A tyrosine on one of the target's β-strands does double duty at this site: its backbone pairs with the binder's strand, while its ring supports a binder helix. The target is an ABC transporter domain-containing protein from Clostridia, and the binder is a 63-residue minibinder.

Target sequence: MKHKSLLAFYKFSVTEKAKLRNEKFGFVVQDFALISHYSALKNVMLPLEYTKLSKKEKIERAMKLMERLGIVHRAKAVPAKLSGGQKQRVAIARALVNHADILLCDEPTGALDSKTTEDIMALLMELNREGKTLVIVTHDEKVAKYCKKQYVMNDGKFVQV

Starting binder: ERRVALQPAGHVDTLQDLIDAYESLSEQLRELEERGEVSESGRRRMEMHLRVLRHLIRVEAAE

Backbone model:
């Protein structure tokens, strides 16, 4: 049986698929969804809590990724001490740390100024060139235009084209 | 008035990636609901994301 049917979609054990799927996507959202009393590093490490990695391995992976994303110098800071762009880089690092294949981005630049928006979108597109699928939900047409395929949604329903 | 934009990555099965994400998000929402750890606004956001993923799955499967 192939996994193309929506009905087959719901037949597998939810717990077993959830473990597998927590390694398959990452969130990037407008309000960053960072835990306010955790450091940036601890926020990035969150998706690794369900893995078998040692604490040392979790820290090393998170620090290396934060370095790649230009935010490692803020590893010990809590979110209140971060700019919006820095918060979003931490959120992107969190989304990537467990090797997500797809980034689900909900207004990823909605709280950012235009210059920072360009910087974050450039980062997302670089990640796409490295093999990450992007799904972006936004009211900003300029942001949506970064992507090859676009669909319109009104009142929670998709408009047929 | 929202746009849903999809940027596929090369050398990957986009449909399977979308399916995997839908199933993972569904389970995450269910687990959070069982623990009482989802706010009403969080639930609405996750349900909107599930609707987005479901639509993209349908469109990609039709290609």

That tyrosine is target Tyr151. The binder's strand runs between two target strands, hydrogen-bonding to both, and its two helices cover neighboring nonpolar surface. All structures and binding effects here come from computation, not measurement. Each variant is built on the incumbent, the best design so far, and substitutions are always in the binder.

Consider arginine 2 to lysine with alanine 5 to aspartate. Both lie in the strand, Arg2 against target Val137 and Met153, Ala5 against target Ala144 and Cys147. Predicted affinity falls far below that of the start. The new residues keep these contacts, so the likely cost is a carboxylate in alanine's nonpolar niche, though neither substitution is tested alone.

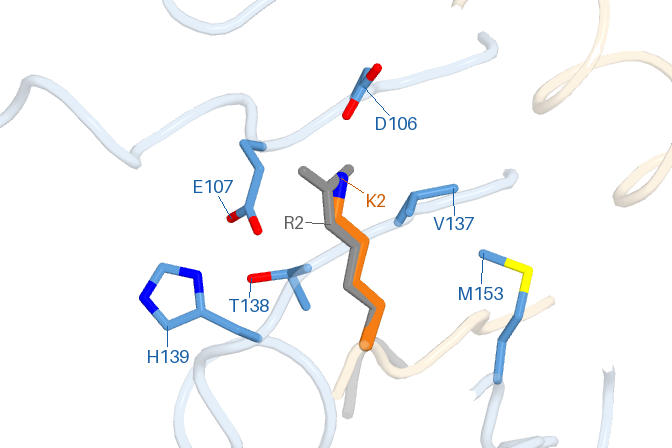
Arginine 2 to lysine near target Val137 and Met153, with the old side chain gray, the new one orange and target residues blue. Throughout, dashed lines are the polar contacts of just the one model drawn; only those that persist from model to model count as bonds in the text.

The next variant changes arginine 3 to glutamate, tyrosine 22 to isoleucine and glutamate 23 to aspartate. Arg3 forms a salt bridge with target Glu141. In the first helix, Tyr22 and Glu23 touch target Phe9, and Glu23 pairs with target Lys17. Carrying these, the binder is predicted to be far weaker. No reliable pose emerges, so contacts cannot explain why.

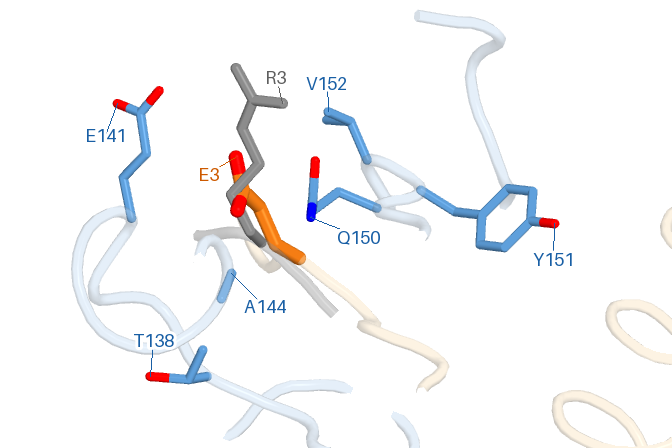
Arginine 3 to glutamate near target Glu141 and Ala144.

Now take leucine 53 to lysine and valine 59 to phenylalanine, in the second helix. Leu53 has no steady partner, and Val59 rests on target Tyr151. The computed call: far worse. The binder cannot be placed with confidence; the added charge or bulk may disturb the helix's packing.

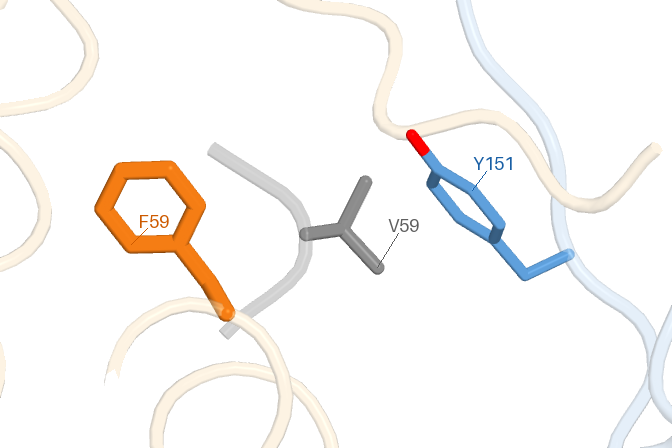
Valine 59 to phenylalanine beside target Tyr151, with the variant laid onto the earlier pose.

Suppose we change leucine 6 to arginine and glutamine 28 to isoleucine. Leu6 meets target Lys149 through both backbone and side chain, while Gln28 grazes target Phe25. Binding is expected to be compromised. Ile28 reaches target Phe9, but Arg6 puts positive charge beside target Lys149, which loses its salt bridge to binder Glu60. Repulsion is a plausible cause.

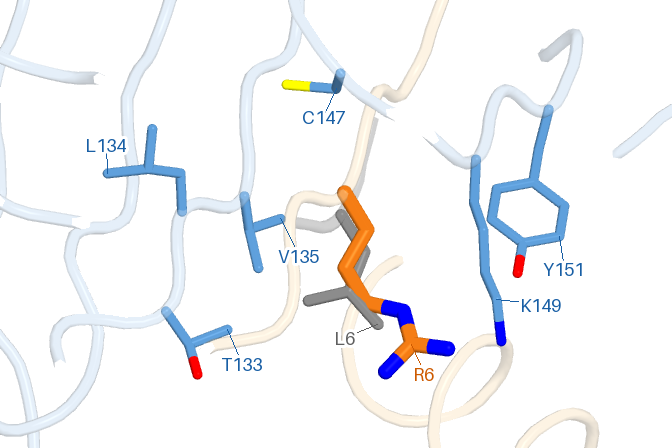
Leucine 6 to arginine near target Val135 and Lys149.

Leucine 6 to aspartate and valine 59 to isoleucine alter residues lying on target Lys149 and Tyr151, respectively. The pair is predicted to be highly detrimental. Ile59 keeps its contact, whereas Asp6 retains only the backbone hydrogen bond. Position 6 may need nonpolar packing more than a complementary charge.

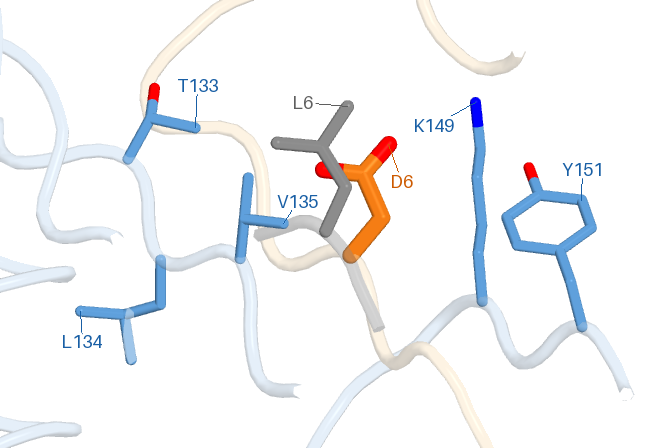
Leucine 6 to aspartate near target Val135 and Lys149.

Arginine 3 to glutamate with glutamate 23 to glycine replaces the salt-bridge partners of target Glu141 and Lys17. Modeling suggests that the binder retains its affinity, and the start remains the incumbent. Both bridges vanish and Glu3 sits near a like charge, yet its backbone bond to target Thr138 holds. These bridges seem dispensable, and Glu3 alone hardly explains the earlier loss.

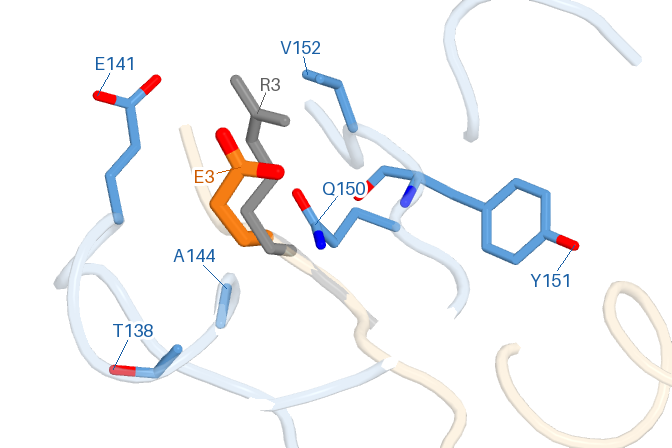
Arginine 3 to glutamate near target Thr138 and Glu141.

Consider aspartate 17 to arginine with histidine 55 to phenylalanine. Asp17, in the first helix, lies near target Asp101, and His55, in the second, touches target Phe158. Predicted affinity is raised, and this variant becomes the incumbent. Arg17 forms a salt bridge with target Asp101 and hydrogen-bonds to target Thr133 and the backbones of Asp101 and Gly131. Phe55 spans target Tyr151 and Phe158. Turning repulsion into attraction probably helps, as may the broader packing.

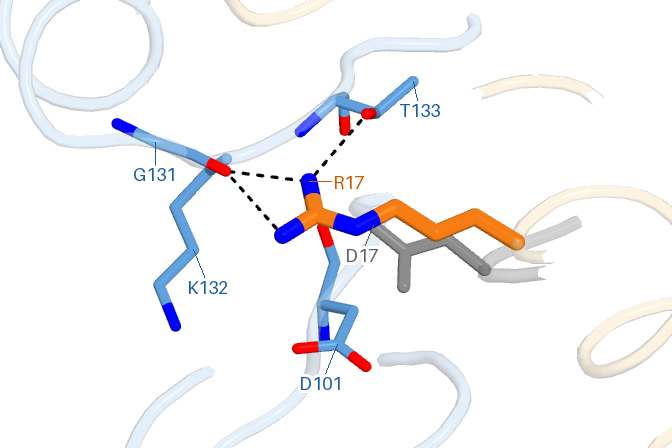
Aspartate 17 to arginine near target Asp101, Gly131 and Thr133.

Next come arginine 2 to lysine, glutamate 31 to lysine and phenylalanine 55 to valine. Arg2 now touches target His139 and Met153, Glu31 has no steady partner, and Phe55 covers target Tyr151 and Phe158. Carrying these, the modeled binder is about as strong as the incumbent, which stays. Lys2 preserves the strand pairing, Lys31 approaches target Arg21, and Val55 keeps only target Phe158. Apparently the remaining contacts suffice.

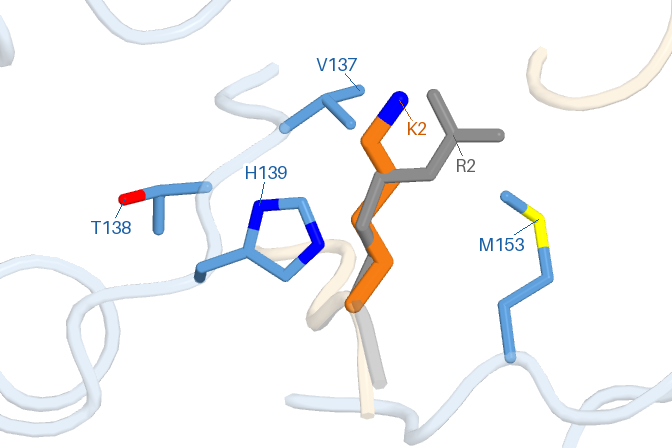
Arginine 2 to lysine near target Val137, His139 and Met153.

Now change glycine 10 to proline, arginine 45 to leucine and histidine 49 to phenylalanine. Gly10 is a loop residue without steady contact. In the second helix, Arg45 touches target Val29 and pairs with target Asp106, while His49 lies on target Phe27, Leu104 and Asp106. The computed call: better, and all three are carried forward. Pro10 meets target Arg129, Leu45 settles against target Tyr10, Phe12 and Asp106, and Phe49 adds target Cys105 and Val137 to histidine's contacts. Fuller nonpolar coverage and a stiffer loop are plausible reasons, but their shares cannot be separated.

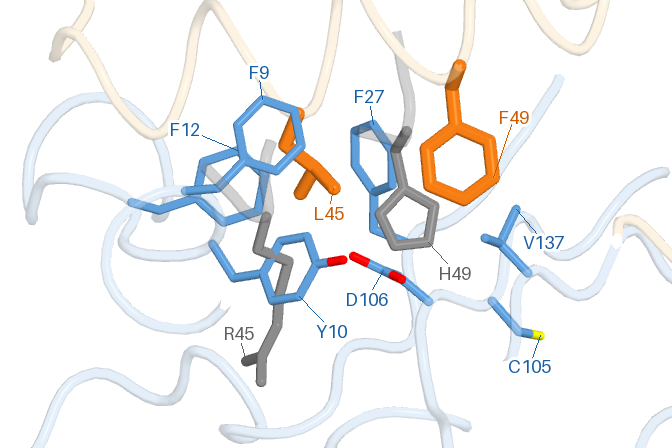
Histidine 49 to phenylalanine and arginine 45 to leucine near target Tyr10, Phe12, Phe27 and Asp106.

Suppose we change glutamate 1 to isoleucine and phenylalanine 55 to leucine. Glu1 touches target Val152, and Phe55 target Tyr151 and Phe158. Binding is expected to be essentially untouched, so neither is kept. Ile1 holds the same contact, and Leu55 lies on target Met153, Lys157 and Phe158. An aromatic ring seems optional at position 55.

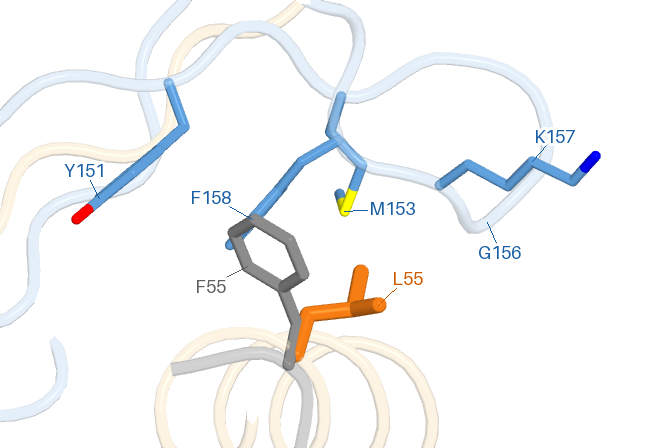
Phenylalanine 55 to leucine near target Tyr151, Met153 and Phe158.

Another variant combines glutamine 7 to arginine, arginine 17 to proline and phenylalanine 49 to asparagine. Gln7 hydrogen-bonds to target Asn128 and the backbone of target Lys148, Arg17 pairs with target Asp101, and Phe49 covers the patch around target Leu104. The set is predicted to be detrimental. Arg7 keeps most contacts but nears the positive charge of target Lys148, Pro17 loses arginine's polar network, and Asn49 holds only target Phe27 and Leu104. Any of these could contribute.

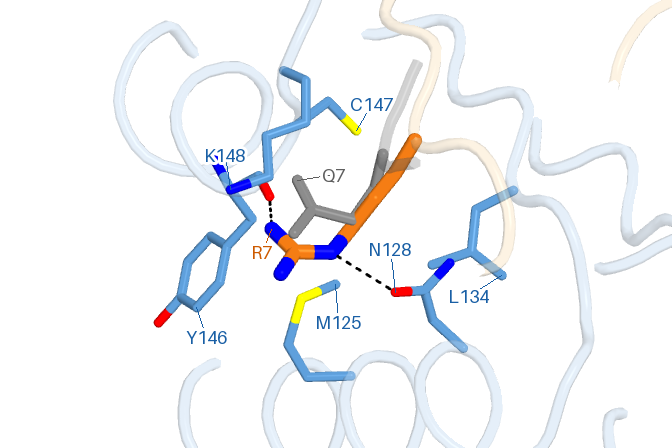
Glutamine 7 to arginine near target Asn128, Tyr146 and Lys148.

Take arginine 17 to histidine, serine 41 to glycine and phenylalanine 55 to methionine, whose present partners include target Asp101, Lys11 and Phe158, respectively. Modeling suggests that affinity is retained, and the incumbent stands. Gly41 loses serine's hydrogen bond, and Met55 packs as phenylalanine does. His17 gives up the salt bridge but still bonds to target Thr133 and the Asp101 backbone, which may be enough.

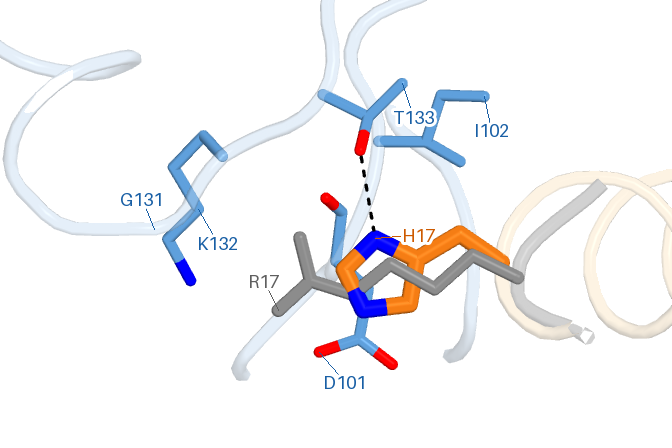
Arginine 17 to histidine near target Asp101 and Thr133.

Consider glutamate 37 to glutamine with arginine 43 to tyrosine. Glu37, in a loop, touches target Thr15 and pairs with target Lys19; Arg43 skims target Glu16. Predicted affinity is neither raised nor lowered, and neither is adopted. Gln37 shifts to target Phe12, and Tyr43 finds no steady partner. The lost salt bridge probably contributes little.

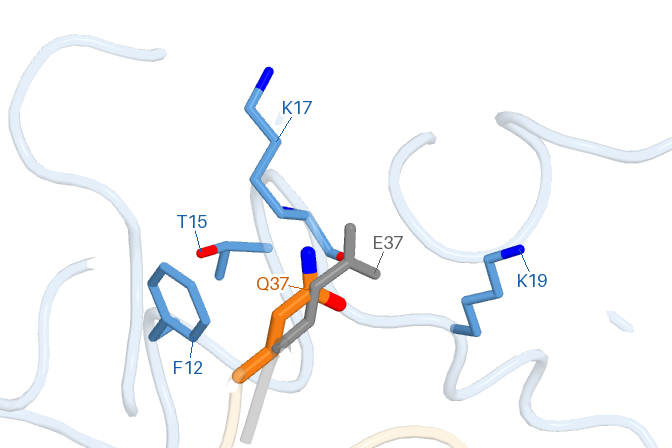
Glutamate 37 to glutamine near target Phe12, Thr15 and Lys19.

Next are leucine 6 to phenylalanine, proline 10 to glutamate and glutamate 31 to aspartate. The old residues meet target Lys149, Arg129 and Arg21, respectively, the last now through a salt bridge. Carrying these, the binder is predicted to be no different, so the incumbent stays. Phe6 adds packing on target Thr133 and Val135, while Glu10 and Asp31 lose the old contacts. Gains and losses may cancel, or all may be small.

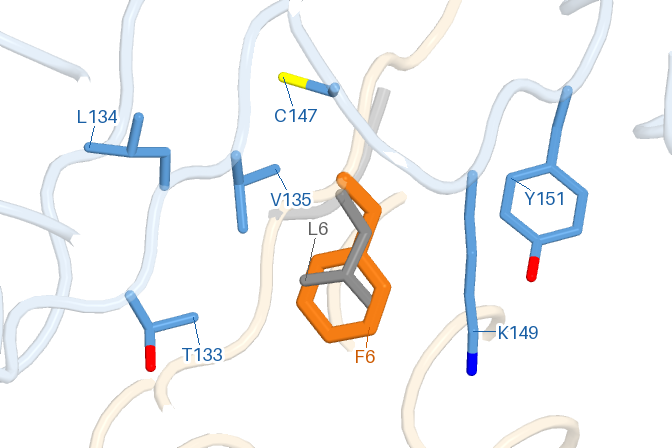
Leucine 6 to phenylalanine near target Thr133, Val135 and Lys149.

Now take glutamate 37 to alanine and arginine 51 to aspartate. Glu37 pairs with target Lys19, and Arg51 brushes target Gly156 and Phe158. The computed call: no real difference, and neither is kept. Ala37 touches target Phe12, and Asp51 hardly reaches the target, suggesting that both positions are peripheral.

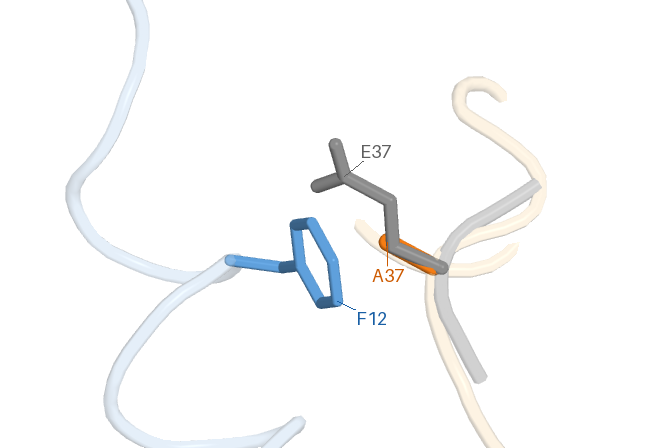
Glutamate 37 to alanine beside target Phe12, with the old binder laid onto the new pose.

Suppose we change tyrosine 22 to histidine, valine 38 to isoleucine and serine 41 to arginine. In the incumbent, Tyr22 lacks a steady partner, Val38 touches target Glu16, and Ser41 bonds to the backbone of target Lys11. Binding is expected to stay about the same. His22 remains unengaged, Ile38 grazes target Ser5, and Arg41 forms a salt bridge with target Asp31, perhaps merely replacing what is lost.

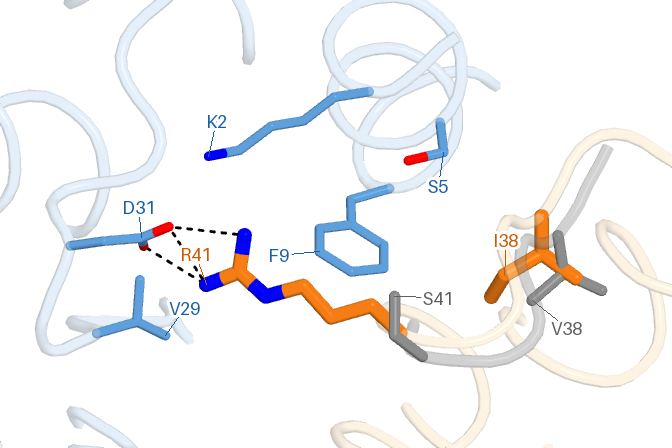
Serine 41 to arginine and valine 38 to isoleucine near target Ser5 and Asp31, with the old binder laid onto the new pose.

The best design overall carries glycine 10 to proline, aspartate 17 to arginine, arginine 45 to leucine, histidine 49 to phenylalanine and histidine 55 to phenylalanine. It is predicted to bind far better than the start, with a confidently modeled interface.

Final binder: ERRVALQPAPHVDTLQRLIDAYESLSEQLRELEERGEVSESGRRLMEMFLRVLRFLIRVEAAE

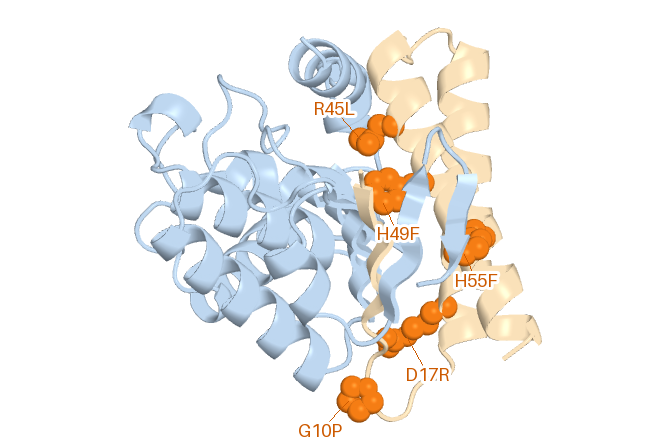
The whole final complex, with the target pale blue, the binder pale orange and side chains that differ from the start as orange spheres.

The predictions favor a binder whose strand, positions 2 to 7, pairs with the target's backbone on both sides. They favor keeping a small residue at 5, a nonpolar one at 6 and glutamine at 7. Every variant that puts a charge at one of these three positions fares worse, although each also carries other substitutions.

On the helices, the favored designs offer target Asp101 a hydrogen-bond donor at 17, arginine or histidine rather than aspartate or proline. They place leucine at 45 and phenylalanine at 49 over the surface around target Phe12, Phe27 and Leu104, and any of several nonpolar side chains at 55 against target Phe158. Lysine at 53 combined with phenylalanine at 59 is best avoided. Salt bridges from binder positions 3, 23, 31 and 37 appear negotiable, so the predictions put strand pairing and well-fitted nonpolar contact first.